# Design review: a minibinder for a KfrA DNA-binding domain protein

The target was the KfrA N-terminal DNA-binding domain-containing protein from Diaphorobacter sp. J5-51.

Target sequence: MTGKLEKHTHVDAGIQATLRARMPIEAPRKEKTRLAASLLFFEHGIYPSAKVVLAYTQQGSLTDINRDLHEFWQELRDKARVRLDAPYLPQELQDGFADALGRMWELSVTNARACFEAERLDAQNEVARAQRSQIEAERMAREMSSRLQLLDAEMHQERERREIAEKLLAGC

Starting binder sequence: SEVEELLEKLENDKSLSAFERMYIIYEIANALAREGASEKEIIKVLKELIRGVLAHYPFPFEENREIFEELLEILEKIEKS

Predicted starting complex, target first:
Amino acid sequence: MTGKLEKHTHVDAGIQATLRARMPIEAPRKEKTRLAASLLFFEHGIYPSAKVVLAYTQQGSLTDINRDLHEFWQELRDKARVRLDAPYLPQELQDGFADALGRMWELSVTNARACFEAERLDAQNEVARAQRSQIEAERMAREMSSRLQLLDAEMHQERERREIAEKLLAGC
Amino acid sequence: SEVEELLEKLENDKSLSAFERMYIIYEIANALAREGASEKEIIKVLKELIRGVLAHYPFPFEENREIFEELLEILEKIEKS
């Protein structure tokens, strides 16, 4: 059964609507990937894996999107580094920008990590519930099978008692 | 010009996150400095831009609003010193 082995990537309707409102329909795949990843990560605290991004953009292969995301993360990481080079600005202002960008980055990472852990825990709980349900169904099936075997033995035993009684009446 | 392009992007690109808006404001500051704007002029522009973001951007994460407010305070402190 192919359907029960597939992982379903859930798409939030509100996020999808926002993305469609912001995304030019003619934008190249790389730009669509950037827009989706940015929206998911910075505005919703969702880690933008290639699978999640593809579910929202509906364009490209996972390999292409993974490459686009690698570039996205590198660009952001470079922007978030504390050592911003702004030699024309007062040092206090340079430090202010570096602190602000670094803190925003860490906030987004923290929110995405928390969201991922919540989803991972929910998935683990779903698996545990399914396993318990399967064990209980197997236990009930064994119990019903045992009861059927008992009933069948009782019916066989009663059939024999009837046959013996019938022979005794006829011999008489 | 570079400054005009950055200002237009900041005002018109609704896809920008708080992080991207902060980075563009930083880029505007650098571009103004390269064009020879005085420190006083740069701080005035940055305060206006930050106030604009605070007034119009719906901060999904309130902590980012606080970071913008703190930077505004830093700018006010520099302006007064």

All structures and outcomes here were computed predictions, and none was measured in a laboratory.

Variant 1. The binder took S17G, at a loop residue touching target F42, and K77A, at a helix 4 residue salt-bridged to target E92. The calculation rated the variant level with the starting design, which remained the baseline. Neither new residue kept a steady contact, suggesting that both interactions were dispensable.

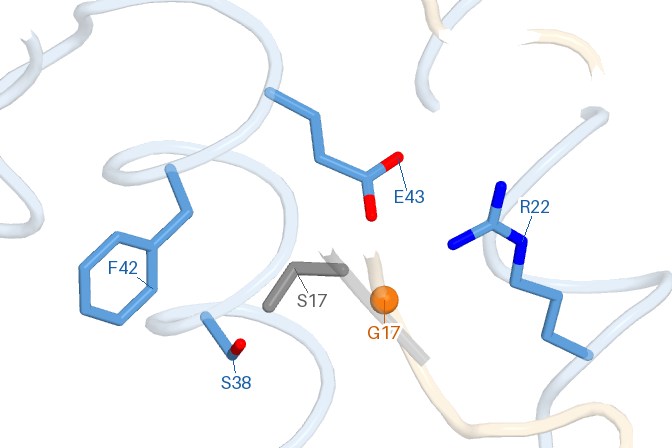
S17G near target R22, S38, F42 and E43, with the old side chain gray, the new one orange and target residues blue. Dashes in these pictures mark polar contacts in a single prediction; a bond that most other predictions lack is treated as absent in the text.

Variant 2. E20Q, in helix 2, replaced a salt bridge partner of target R34 that also hydrogen-bonded to S38. I67Y, in helix 4, replaced a residue against target A100, R103 and M104. The score was essentially unchanged, and the baseline stayed. Q20 kept the hydrogen bond without the salt bridge, and Y67 still met R103 and M104, so both sites appeared tolerant.

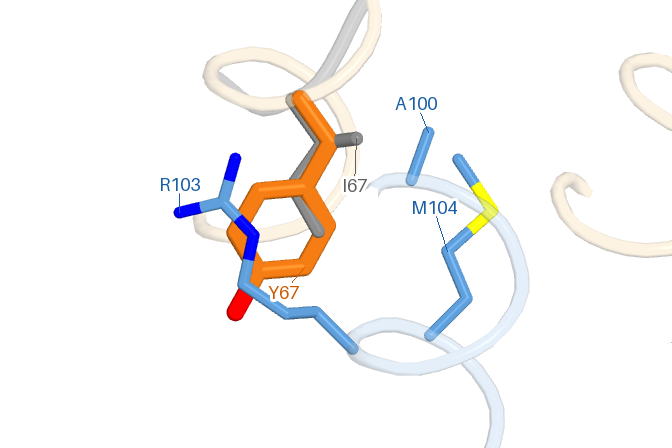
I67Y beside target A100, R103 and M104.

Variant 3. S17R changed the loop serine beside target F42, while Y23F removed the hydroxyl from a helix 2 tyrosine touching target K79 and L101. This variant was predicted to bind more weakly and was dropped. R17 found no steady partner, F23 kept only L101, and binder F19 and E20 lost target F42 and S38, respectively. Arginine's bulk or the missing hydroxyl may have disturbed this region, but the two were not separated.

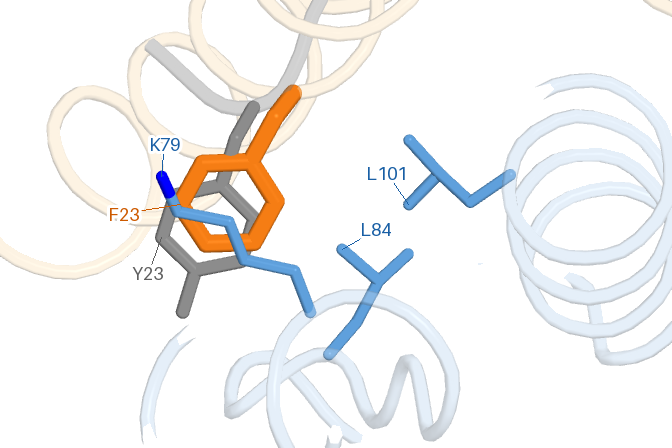
Y23F with target K79, L84 and L101.

Variant 4. E20K reversed the charge facing target R34 and S38, and Y26P replaced a helix 2 ring resting against target L84 and F97. The calculation had no clear preference, so the baseline stood. K20 only grazed S38, P26 met V82 and F97, and binder N30 gained hydrogen bonds to the backbone of target R83 and D85. Those bonds may have offset the lost contacts and proline's usual cost in a helix.

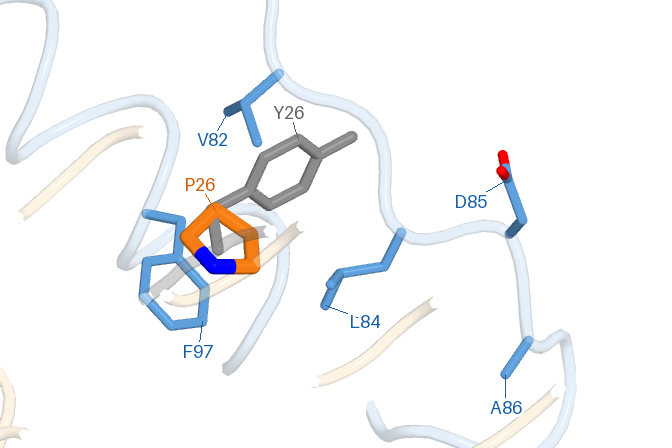
Y26P among target V82, L84, D85, A86 and F97.

Variant 5. A29S altered a helix 2 residue in faint contact with target L89 and F97, and L75F enlarged a helix 4 residue against target L93. The result was a tie by the score, and neither was kept. Both new side chains reached F97, and F75 retained L93. This hydrophobic patch seemed to have room for a ring without rewarding it.

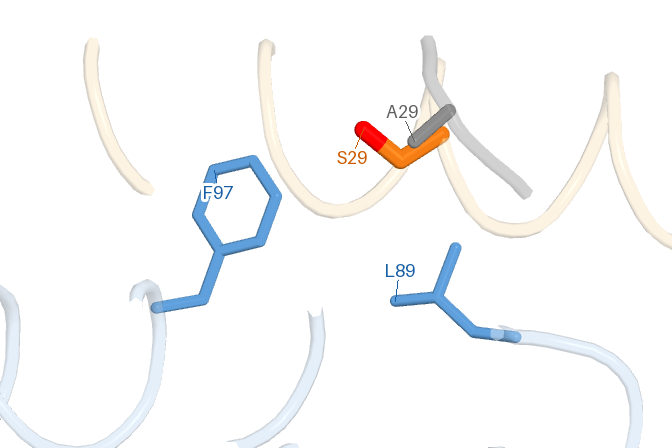
A29S near target L89 and F97.

Variant 6. L16I changed a loop leucine that just brushed target E43. Predicted binding hardly moved, leaving the baseline in place. I16 was similarly remote from target R22 and E43, as expected of a peripheral position. Binder N30 gained a backbone hydrogen bond to target D85, without evident benefit.

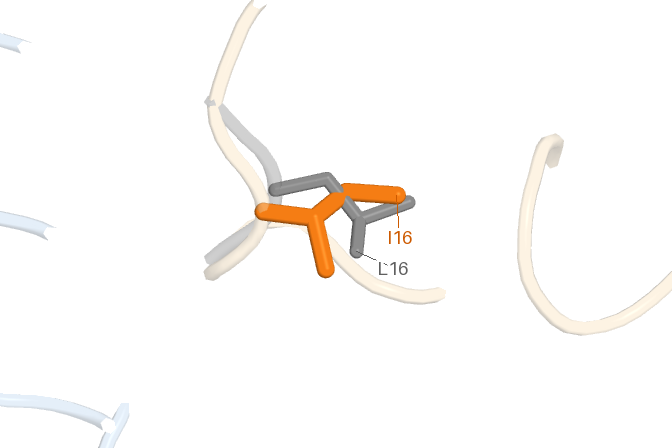
L16I, with no target residue close enough to be drawn.

Variant 7. Y26K put lysine in place of the tyrosine against target L84 and F97. The calculation favored it, and it became the baseline. K26 hydrogen-bonded to the backbone of target V82 and lay along V82, F97 and L101, while binder N30 bonded to the backbone of target R83 and D85. Those N30 bonds had also accompanied proline, so the likelier advantage was lysine's own pairing of a long hydrocarbon stem with a hydrogen-bond donor.

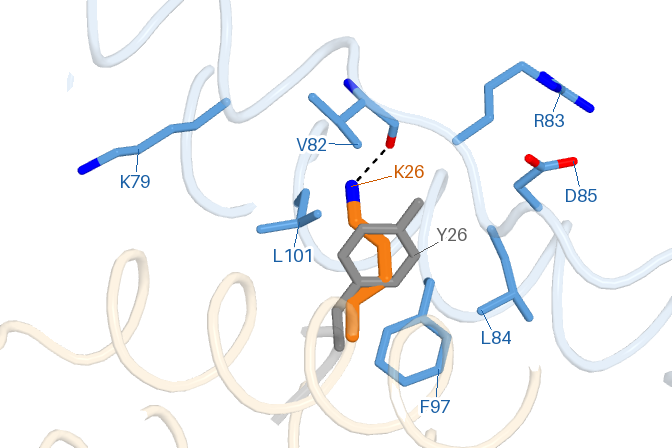
Y26K amid target K79, V82, R83, L84, D85, F97 and L101.

Variant 8. A18R lengthened a helix 2 alanine touching target M104. It was neither favored nor disfavored, and was not carried forward. R18 formed a salt bridge and a backbone hydrogen bond with target E43, but also approached the positive target R22. Attraction and repulsion may have cancelled.

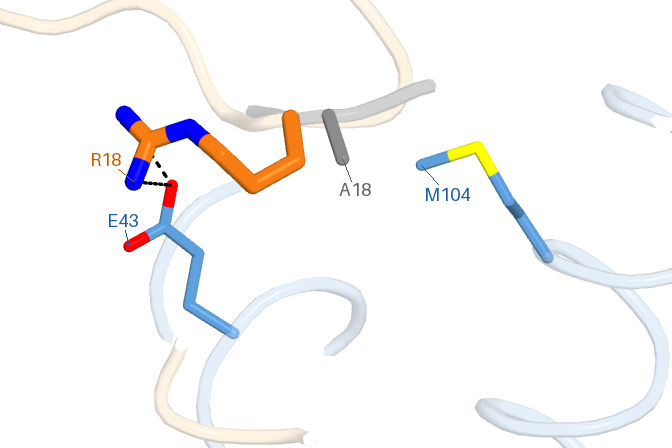
A18R with target E43 and M104.

Variant 9. Y23F, I25V and L75R changed residues that touched, respectively, target K79 and V82, target F97, and target L93. The variant was far inferior by the score and was discarded. The complex could not be modelled with confidence, so no new contacts could be read. A charge at the hydrophobic L93 patch was a plausible cause, although Y23F had already appeared in a disfavored variant and valine shortened the reach toward F97.

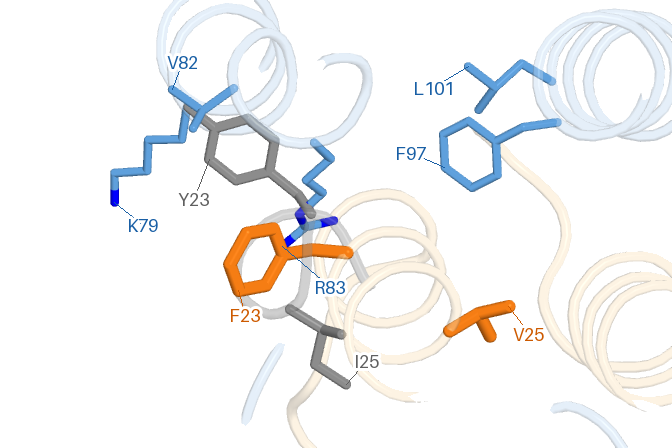
Y23F and I25V near target K79, V82, R83, F97 and L101.

Variant 10. K26H replaced the lysine bonded to the target V82 backbone, and I78Y replaced a helix 4 residue against target P90 and L93. Predicted to bind more tightly, the pair became the baseline. H26 nestled among target V82, R83, L84, F97 and L101 and hydrogen-bonded to the F97 backbone. Y78 kept P90 and added a hydrogen bond to E92. Both rings combined packing with a polar interaction, which may explain the gain, though neither was tested alone.

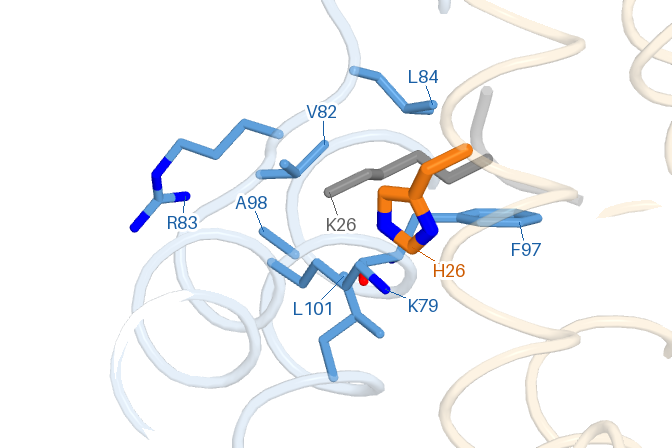
K26H among target K79, V82, R83, L84, F97, A98 and L101.

Variant 11. A18L enlarged a residue now only grazing target M104, Y23M replaced the ring against target K79 and V82, and P60V changed a loop proline beside target E43. The calculation strongly disfavored the set, and it was dropped. L18 reached M104, but M23 lost V82 and V60 made only faint contact with E43 and H44. Binder F19 also lost target K79 and A80. Helix 2 may have shifted or the loop loosened, with no single mutation identifiable as the cause.

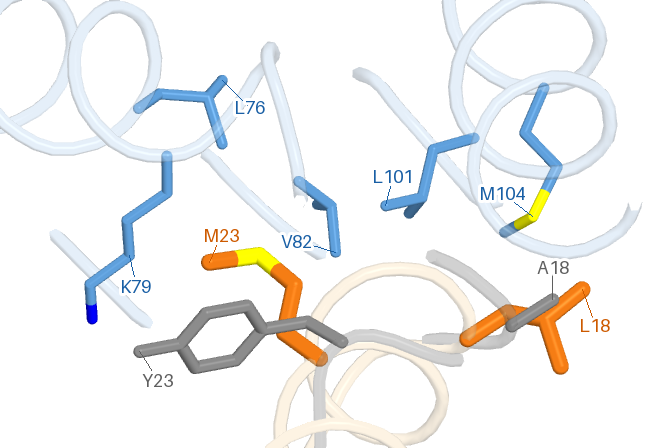
Y23M and A18L with target L76, K79, V82, L101 and M104.

Variant 12. L75I reshaped a leucine that by now touched both target L93 and F97. It was inferior by the score, so leucine stayed. I75 kept only L93, and binder H26 moved its backbone hydrogen bond from target F97 to L84. Since phenylalanine had been tolerated earlier, isoleucine's branching near the backbone and poorer reach toward F97 were the likely problem.

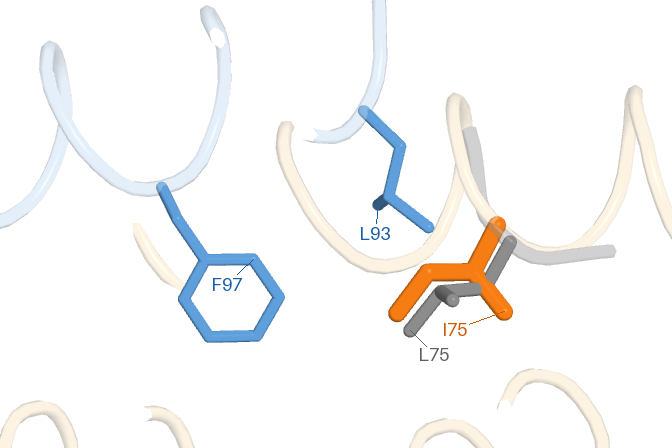
L75I beside target L93 and F97.

Variant 13. F61Y added a hydroxyl to a loop ring lying against target F42, E43 and H44. Weaker binding was predicted, and the baseline was retained. Y61 hydrogen-bonded to the backbone of target G45 and rested against L107 and N111 instead. The new bond apparently did not repay the ring's displacement, although contacts also changed around binder H26 and N30.

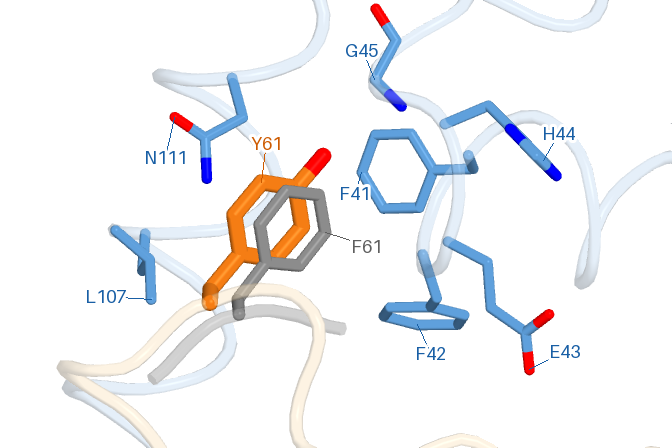
F61Y among target F41, F42, E43, H44, G45, L107 and N111.

Variant 14. E39L changed a helix 3 glutamate against target Y88, L89 and P90. In helix 4, I67Q replaced the residue at target A100, R103 and M104, and L71N the one at target G96 and F97. The variant was superior by the score and became the baseline. L39 touched Y88 and L89, Q67 kept its partners, and N71 added hydrogen bonds to the G96 and F97 backbone. Removing a charge from a nonpolar loop and bonding to backbone left accessible by glycine could both have helped, but the credit could not be divided.

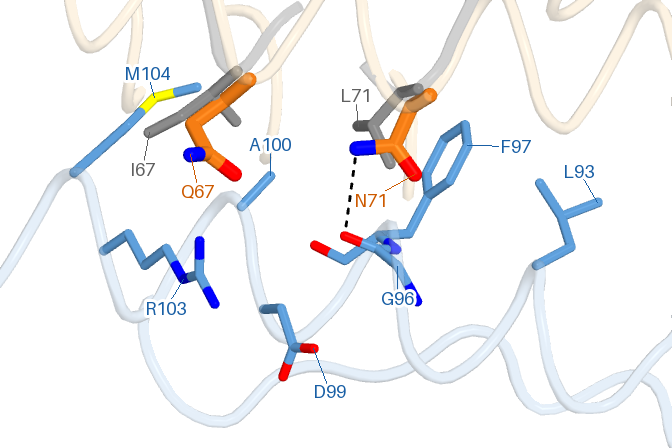
L71N and I67Q with target L93, G96, F97, D99, A100, R103 and M104.

Variant 15. L39W enlarged the leucine against target Y88 and L89. It was predicted to bind much more weakly and was not kept. W39 additionally reached P90, but binder M22 and I25 both lost target F97. The bulky ring may have levered helix 2 away from that central residue.

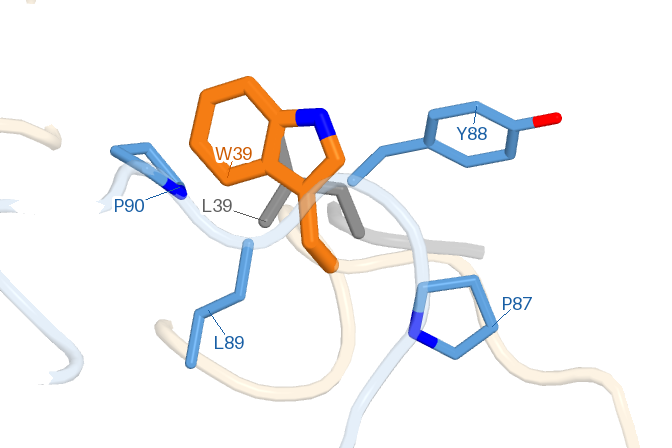
L39W against target P87, Y88, L89 and P90.

The best design was variant 14, far superior to the start by the score and with a confidently predicted interface. It carried Y26H, E39L, I67Q, L71N and I78Y.

Final binder sequence: SEVEELLEKLENDKSLSAFERMYIIHEIANALAREGASLKEIIKVLKELIRGVLAHYPFPFEENREQFEENLEILEKYEKS

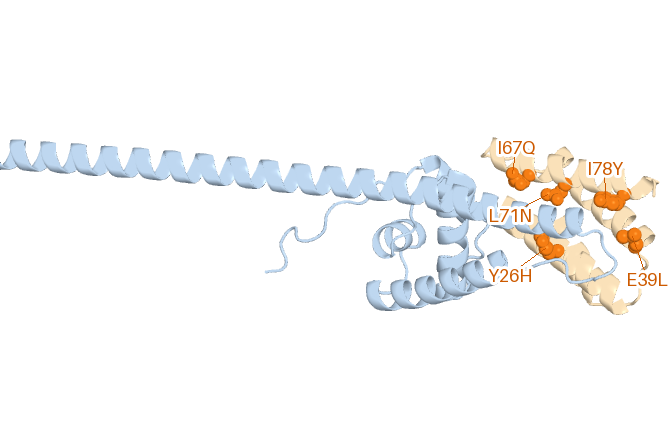
The whole final complex, with the target pale blue, the binder pale orange and side chains that differ from the start as orange spheres.

The predictions favored a binder that covered the target's hydrophobic face at L93, F97, L101 and M104. Binder F19, M22, I25, L46, I50, F68 and L75 supplied the nonpolar side chains, though several were never varied. Around them, the favored designs combined packing with hydrogen bonds. Position 26 suited lysine or histidine beside the target's V82–L84 loop, with binder N30 bonding to the loop's backbone. Binder N71 at target G96 and F97, Y78 at target E92, Q67 at target R103 and the medium-sized L39 at target Y88 were supported only in combinations.

The calculations favored keeping binder F61, L75 and, less certainly, Y23, whose every replacement came with other mutations in a disfavored variant. They argued against tryptophan at 39, tyrosine at 61, and isoleucine or possibly a charge at 75. Peripheral salt bridges from binder positions 18, 20 and 77 made little apparent difference, and extra contacts alone did not ensure tighter predicted binding.